Nanobody design against a gammaproteobacterial acylphosphatase

The surface covered by the binder is a largely helical patch of an acylphosphatase from Gammaproteobacteria, extending into an adjoining loop and strand. The binder is a nanobody, and residues are numbered sequentially along each chain, not by an antibody convention. All structures and binding outcomes here are computational estimates, and none has been measured.

Target sequence: MVRRREWRVCGRVQGVWFRGATRQQGRRLGVSGVARNRVDGSVQVIAEGSDEALQKLAQWLQVGPEHARVDSVVDIDPPSGETLDDGFYVA

Starting binder: EVQLQASGGGFVQPGGSLRLSCAASGAPLNFFFMGWFRQAPGKEREFVSAIGVFDPDLHYYADSVKGRFTISRDNSKNTVYLQMNSLRAEDTATYYCAWMQNVKRTSSEKYWGQGTQVTVSS

Predicted complex (target, then binder):
């Protein structure tokens, strides 16, 4: 069953290849979604996939790539309803 | 009920190896990692290593142990291991098994097992 989840990732998460690394993880996990920089310095992640794949993505977001410092990962409920294309993208 | 049982400590000479084990029963909600901390006498407890609960290909190490320690997990036994090679005197500590939410930041709650002593001495 396909589910949608959204996270706001806070910390030193822009300028550290966070969005690109998130795309790699989404593609590896078979998750459709987008990772988007926000003006407040956070990264918005919206994703659709199986519960298992989304849980693995949430796990990875707690840490991020090597040079990121993730201070928090906040679930956004209900998630934004924007249309997602197949695959995982950077915006 | 969440319980953690750490074992495998002992005495070893510098350059030697030990393998620590942590058997877990139960799992707390919203905890993404299992791993190890250590505490030497007179020092604060410090992060050693962590492995992902949902995706065990995710593993992390403190800089002081990279290349010498390897964390792994046996899902069939719900057990986490820490292979410690090329041990040094500064690795002497009580090692604690823990559940963790975020291994790079310490603001999350953790569940701790009883520690196991590792002593590296001539």
């Amino acid at each position: 069953m396909v589910r949608r989840r959204e996270w706001r990732v806070c910390g030193r998460v822009q300028g550290v290849w966070f969005r690109g690394a998130t795309r790699q993880q989404g593609r590896r996990l078979g998750v459709s979604g987008v990772a988007r920089n926000r003006v407040d310095g956070s990264v918005q992640v919206i994703a659709e996939g199986s519960d298992e794949a989304l849980q693995k993505l949430a796990q990875w977001l707690q840490v991020g790539p090597e040079h990121a410092r993730v201070d928090s990962v906040v679930d956004i409920d209900p998630p934004s309803g924007e249309t997602l294309d197949d695959g995982f993208y950077v915006a | 009920e969440v319980q953690l049982q750490a074992s495998g400590g002992g005495f070893v000479q510098p350059g030697g190896s030990l393998r620590l084990s942590c058997a877990a029963s139960g799992a707390p909600l919203n905890f993404f990692f299992m791993g190890w901390f250590r505490q030497a006498p007179g020092k604060e407890r410090e992060f050693v290593s962590a492995i992902g609960v949902f995706d065990p290909d995710l593993h992390y190490y403190a800089d002081s142990v990279k290349g010498r320690f390897t964390i792994s997990r046996d899902n069939s036994k719900n057990t986490v291991y820490l292979q410690m090679n090329s041990l040094r005197a500064e690795d002497t500590a009580t090692y604690y098994c823990a559940w963790m939410q975020n291994v790079k930041r310490t603001s999350s709650e953790k569940y701790w097992g009883q520690g196991t002593q590792v002593t590296v001495s001539s």

At the outset, the binder's CDR1 and CDR2 loops gather around target Gln59, while CDR3 runs from target Val63 toward Asp71. Each candidate is made from the incumbent, the best design so far, and compared with it. Edited residues always belong to the binder.

1. The first candidate combines Gly52Gln and Leu58Asn in CDR2, where Gly52 grazes target Gln59 and Leu58 rests against Gln59 and Trp60. After these edits, predicted affinity is far lower, and the starting design stays. No reliable docking emerges. Glutamine may crowd the space that glycine leaves, or asparagine may be too polar a neighbor for tryptophan.

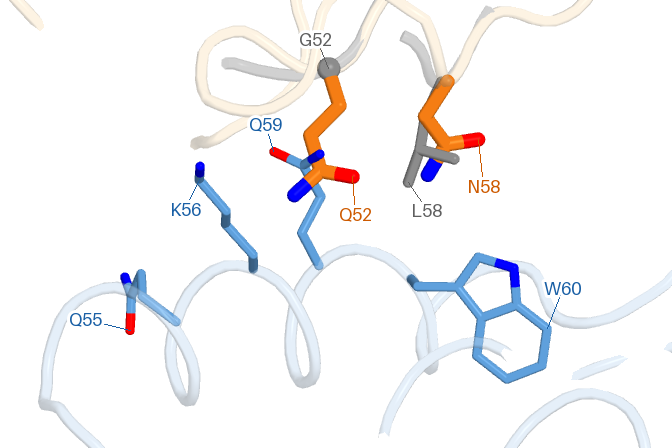
Gly52Gln and Leu58Asn overlaid on the incumbent's pose near target Gln59 and Trp60, with old side chains gray, new ones orange and target residues blue. In every panel, a dashed line is a polar contact in that particular model; the text goes by what most predictions agree on, which may be fewer bonds.

2. Leu29Ser and Phe31Ile alter CDR1 residues that have no lasting contact with the target. The variant's modelled binding roughly parallels the incumbent's, and it is not adopted. The new residues also stay clear of the interface, which probably explains the tolerance.

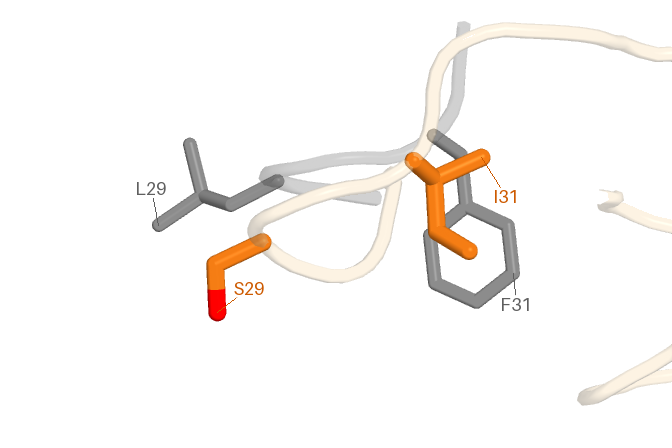
Leu29Ser and Phe31Ile, with no target residue near enough to draw.

3. Phe33Leu replaces a CDR1 ring lying against target Gln59, Gln62 and Val63, and Leu58Ala shortens the side chain beside target Gln59 and Trp60. If these edits go ahead, the incumbent is expected to be much the better binder, so both are dropped. The complex cannot be placed with confidence, plausibly because both edits remove nonpolar surface.

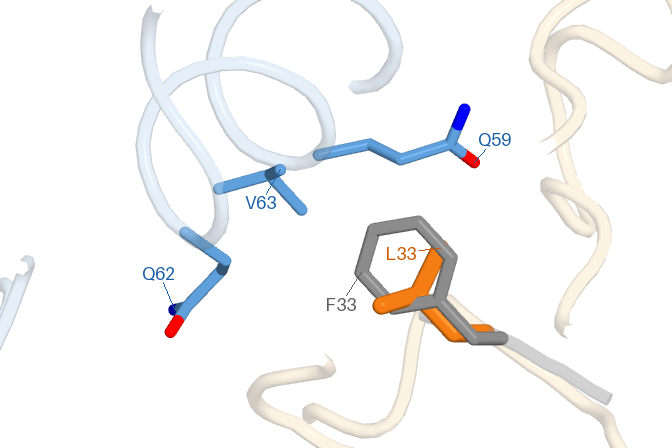
Phe33Leu beside target Gln59, Gln62 and Val63.

4. Gly52Asp changes the glycine near target Gln59, while Arg105Tyr replaces a CDR3 arginine that forms a salt bridge with target Asp71. This form of the binder is predicted to grip far less tightly and is discarded. Its position on the target is uncertain. Tyrosine cannot form the salt bridge, and aspartate may bring unwelcome bulk and charge to a tight spot.

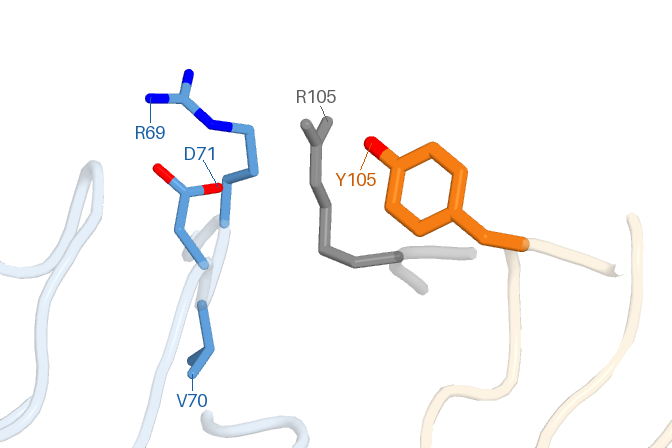
Arg105Tyr overlaid on the incumbent's pose near target Arg69, Val70 and Asp71.

5. Phe32Tyr adds a hydroxyl to a CDR1 ring touching target Ala58, Gln59 and Gln62, and Leu58Ile reshapes the side chain against target Gln59 and Trp60. Computed affinity increases, and this candidate becomes the incumbent. Tyr32 keeps the same partners, while Ile58 only brushes target Gln25, Arg28, Gln59 and Trp60. The contacts do not explain the gain or assign it to either edit.

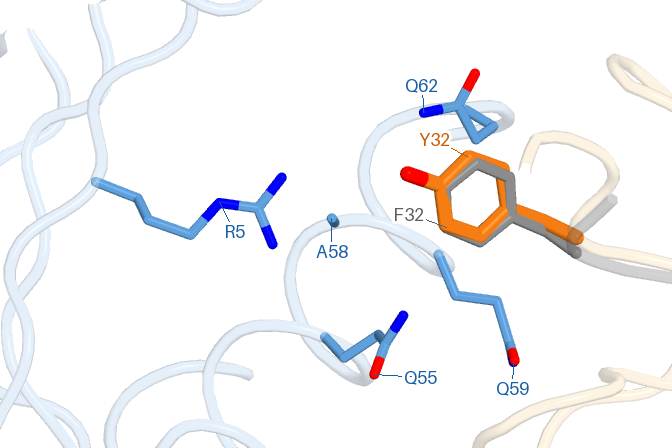
Phe32Tyr among target Gln55, Ala58, Gln59 and Gln62.

6. Asn102Gln and Lys104Ile lie in CDR3. Asn102 hydrogen-bonds to the target backbone at Gln62 and Val70; Lys104 does so at Pro65 and Glu66 and also leans on Val63. On evaluation, this candidate is predicted to bind more weakly and is set aside. Gln102 merely rests against target Gln62, and Ile104 skims Val63. The lost hydrogen bonds are the likely cost, since glutamine has a different reach and isoleucine has no side-chain donor.

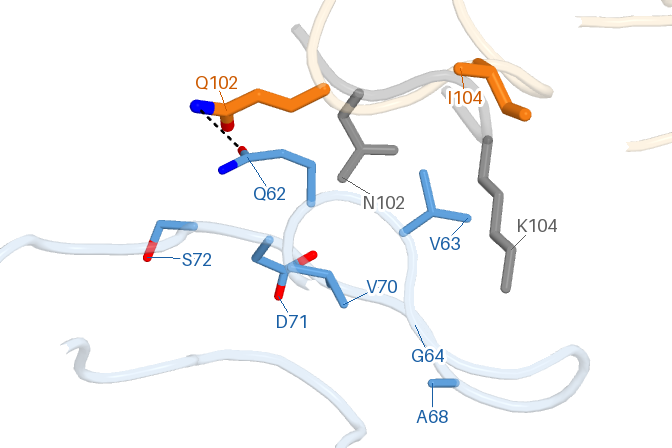
Asn102Gln and Lys104Ile near target Gln62, Val63 and Val70.

7. This candidate carries Phe33Leu, Asp55Asn, Asn102Gln and Arg105Leu. Phe33 contacts target Gln59 and Val63, and Asn102 bonds to the target backbone. Asp55, in CDR2, forms a salt bridge with target Arg28, touches Lys56 and bonds to Gln59 through its backbone, while Arg105 now only grazes target Val70 and Asp71. After the edits, expected affinity is far lower, and none is kept. No dependable arrangement is found, perhaps because all three loops are disturbed together.

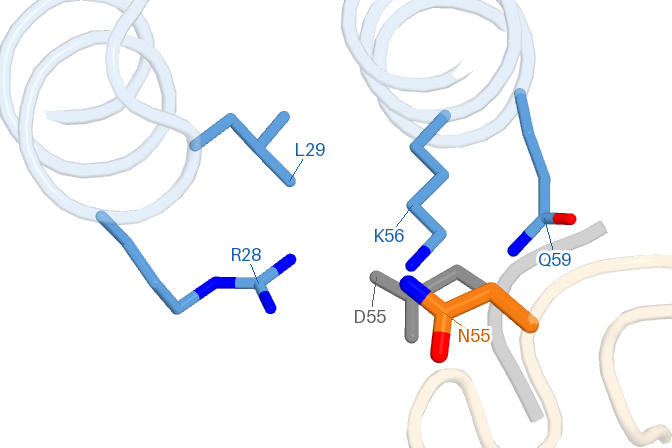
Asp55Asn overlaid on the incumbent's pose near target Arg28, Lys56 and Gln59.

8. Gly52Ser adds a small side chain near target Gln59, and Ile58Leu restores leucine at a position lightly touching target Gln25, Arg28, Gln59 and Trp60. The variant's predicted binding greatly underperforms the incumbent's, and it is rejected. Its docking is unresolved. Because the starting design accommodates Leu58, suspicion falls mainly on serine: position 52 may lack room for even a small side chain.

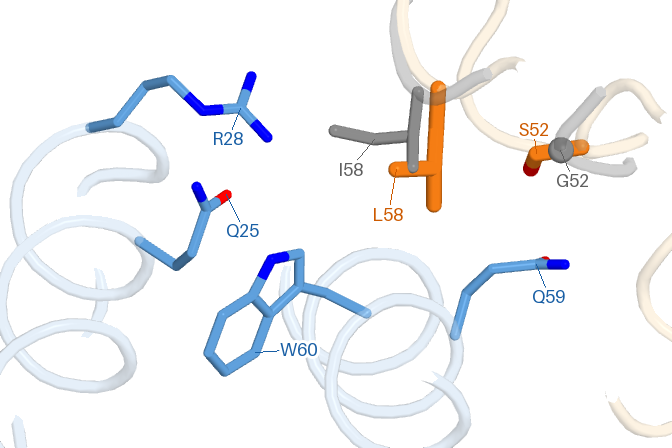
Ile58Leu and Gly52Ser near target Arg28, Gln59 and Trp60.

9. Phe54Tyr alters a CDR2 residue that lies against target Gln55 and Gln59 and bonds to the latter through its backbone. Val103Pro alters a CDR3 neighbor of target Val63. With these edits, the incumbent is expected to be outperformed, and both are carried forward. Tyr54 keeps the old contacts, adds a hydrogen bond to target Gln55 and reaches Lys56. Pro103 stays against target Val63, now joined by binder Asn102. The added hydroxyl and a stiffer loop may each contribute.

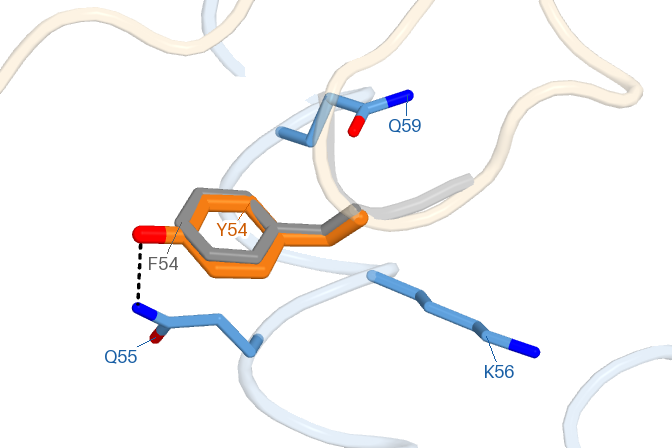
Phe54Tyr beside target Gln55, Lys56 and Gln59.

10. Gly52Phe places a ring near target Gln59, and Tyr54Asp removes the ring that engages target Gln55, Lys56 and Gln59. This form is modelled to grip much less tightly and goes no further. No trustworthy complex results. Crowding at 52 would fit the earlier candidates, although aspartate may also be too short to cover the helix at 54.

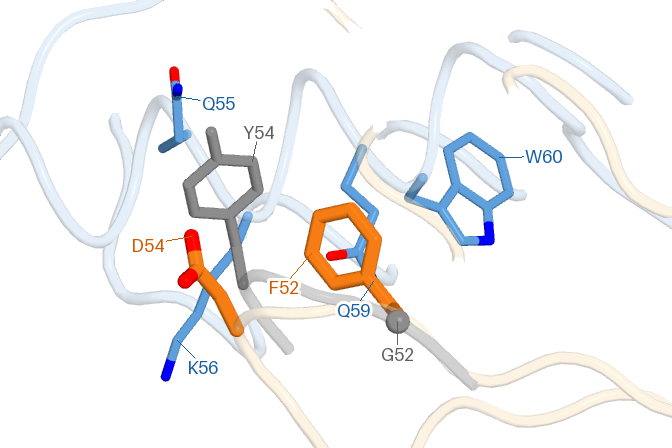
Tyr54Asp and Gly52Phe overlaid on the incumbent's pose near target Gln55, Lys56, Gln59 and Trp60.

11. Val53Ala trims a CDR2 residue whose backbone bonds to target Gln59, and Pro103Gln replaces the proline against target Val63. Computed affinity decreases sharply, so the incumbent stands. Ala53 retains the bond, but Gln103 only skirts target Gln62 and Val63. Binder Asp55 loses its salt bridge, and binder Asn102 loses its hold on target Gln62 and Val63. New contacts from binder Tyr32 to target Arg5 and binder Phe33 to target Gln62 apparently cannot compensate. Such scattered changes suggest a shifted interface.

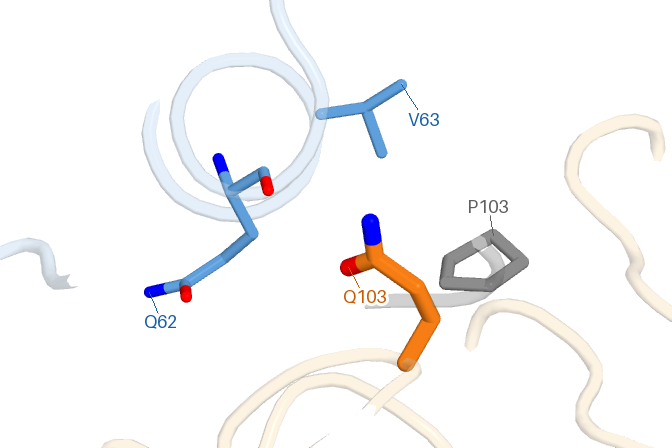
Pro103Gln beside target Gln62 and Val63.

12. Lys104Asn and Arg105Glu replace residues that hydrogen-bond to the target backbone, the lysine at Pro65 and Glu66 and the arginine now at Val70. This candidate is predicted to bind more weakly and is not retained. Asn104 keeps only the lysine's contact with target Val63, and Glu105 scarcely reaches target Arg69. Backbone carbonyls probably suit long, positively charged donors better than these replacements.

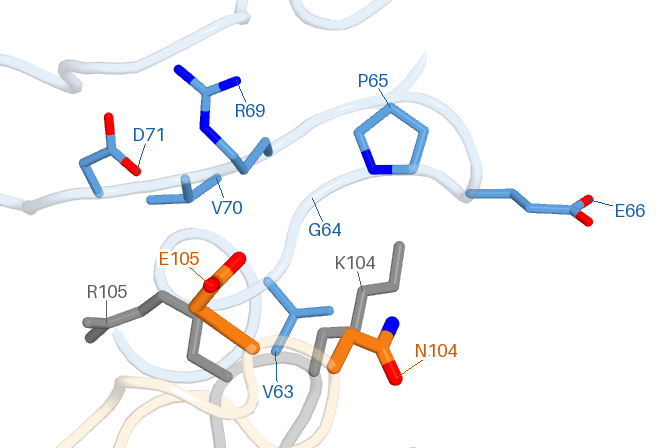
Lys104Asn and Arg105Glu along target Val63, Pro65, Glu66, Arg69 and Val70.

13. Phe33Arg, Gly52Gln, Ile58Pro and Pro103Ala come together. Phe33 and Pro103 both contact target Val63, Phe33 and Gly52 adjoin target Gln59, and Ile58 brushes target Arg28, Gln59 and Trp60. After these edits, modelled affinity is far lower, and all are abandoned. The binding mode is indeterminate. Charge at 33, bulk at 52 and backbone strain at 58 are plausible but inseparable causes.

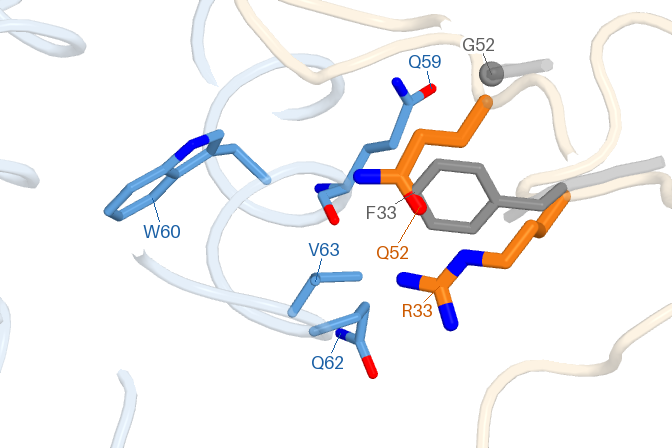
Phe33Arg and Gly52Gln overlaid on the incumbent's pose near target Gln59, Trp60, Gln62 and Val63.

14. Tyr32Phe and Ile58Leu reverse the edits of candidate 5. Tyr32 lies against target Ala58, Gln59 and Gln62, and Ile58 lightly touches target Arg28, Gln59 and Trp60. The variant's predicted binding underperforms the incumbent's, so Tyr32 and Ile58 remain. Phe32 has the same partners, and Leu58 sits more firmly against target Gln59 and Trp60. The preference for the pair thus recurs, still unexplained by contacts.

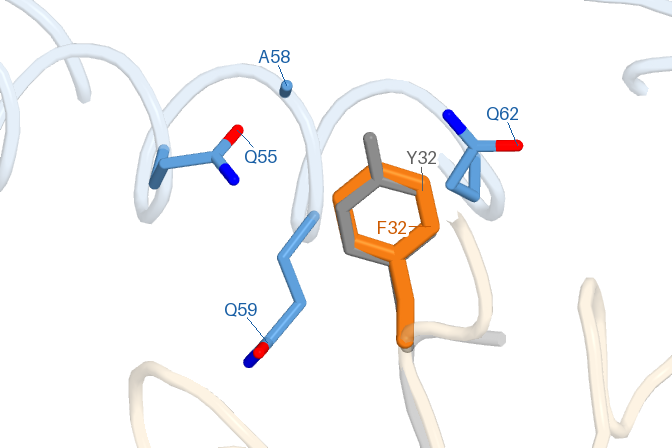
Tyr32Phe among target Gln55, Ala58, Gln59 and Gln62.

15. Tyr54Arg replaces the tyrosine bonded to target Gln55, and Ile58Phe enlarges the residue near target Arg28, Gln59 and Trp60. With these edits, the incumbent is expected to be roughly matched, and it keeps its place. Arg54 loses the Gln55 hydrogen bond but still covers target Gln55, Lys56 and Gln59, while Phe58 settles against target Arg28 and Trp60. Binder Tyr32 gains a bond to target Gln55, and binder Lys104 loses its bond to target Pro65. Gains and losses may cancel.

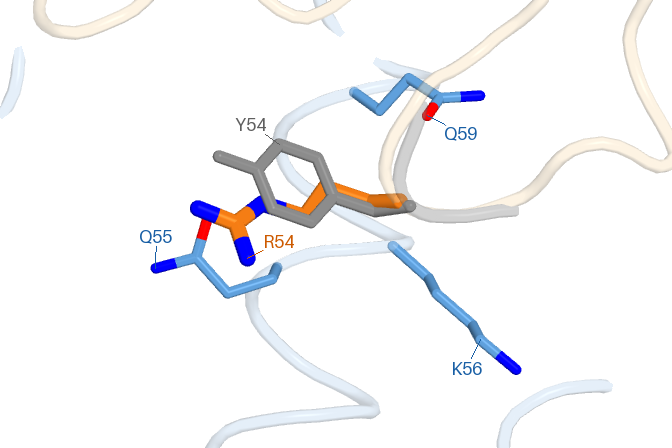
Tyr54Arg beside target Gln55, Lys56 and Gln59.

16. Leu29Ser, Asn30Gly and Phe31Ile in CDR1 accompany Glu109Val in CDR3, and none of the old residues touches the target consistently. This form is predicted to grip more tightly and becomes the incumbent. The new residues make no steady target contact either, although binder Ile58 closes onto target Trp60 and binder Tyr54 leaves target Lys56. An indirect effect on loop shape is possible. Leu29Ser and Phe31Ile were about neutral in candidate 2, which hints at a role for the other edits without isolating either.

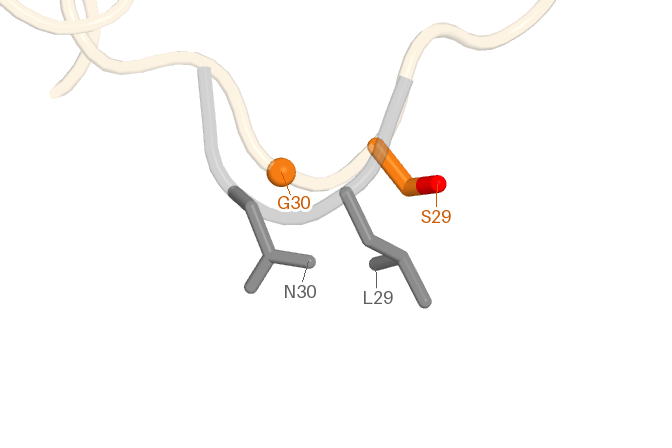
Leu29Ser and Asn30Gly, with no target residue near enough to draw.

Candidate 16 is the best design overall, with a confidently modelled interface and far stronger predicted binding than the start. It carries Leu29Ser, Asn30Gly, Phe31Ile, Phe32Tyr, Phe54Tyr, Leu58Ile, Val103Pro and Glu109Val.

Final binder: EVQLQASGGGFVQPGGSLRLSCAASGAPSGIYFMGWFRQAPGKEREFVSAIGVYDPDIHYYADSVKGRFTISRDNSKNTVYLQMNSLRAEDTATYYCAWMQNPKRTSSVKYWGQGTQVTVSS

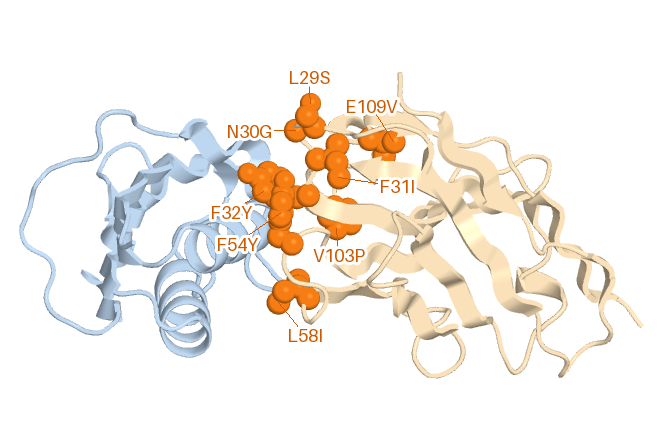
The final complex, with the target pale blue, the binder pale orange and side chains that differ from the start shown as orange spheres.

The predictions favor a binder that encloses target Gln59 and Val63. Around Gln59, they favor aromatic binder residues at 32 and 33, backbone hydrogen bonds from 53 to 55, and an acidic Asp55 facing target Arg28. Position 54 appears to need a large side chain, with tyrosine retained and arginine tolerated alongside Phe58. Position 58 suits a sizeable hydrophobic residue beside target Trp60. Target Val63 is covered by binder Phe33, framework Tyr60 and a compact nonpolar residue at 103, here proline, while binder Asn102, Lys104 and Arg105 supply donors to the target backbone.

The predictions disfavor replacing binder Gly52 or Phe33, placing alanine, asparagine or proline at 58, and shortening or removing the donors at 104 and 105. Because every candidate combines edits, these preferences remain inferences, with the most repeated support for leaving position 52 without a side chain.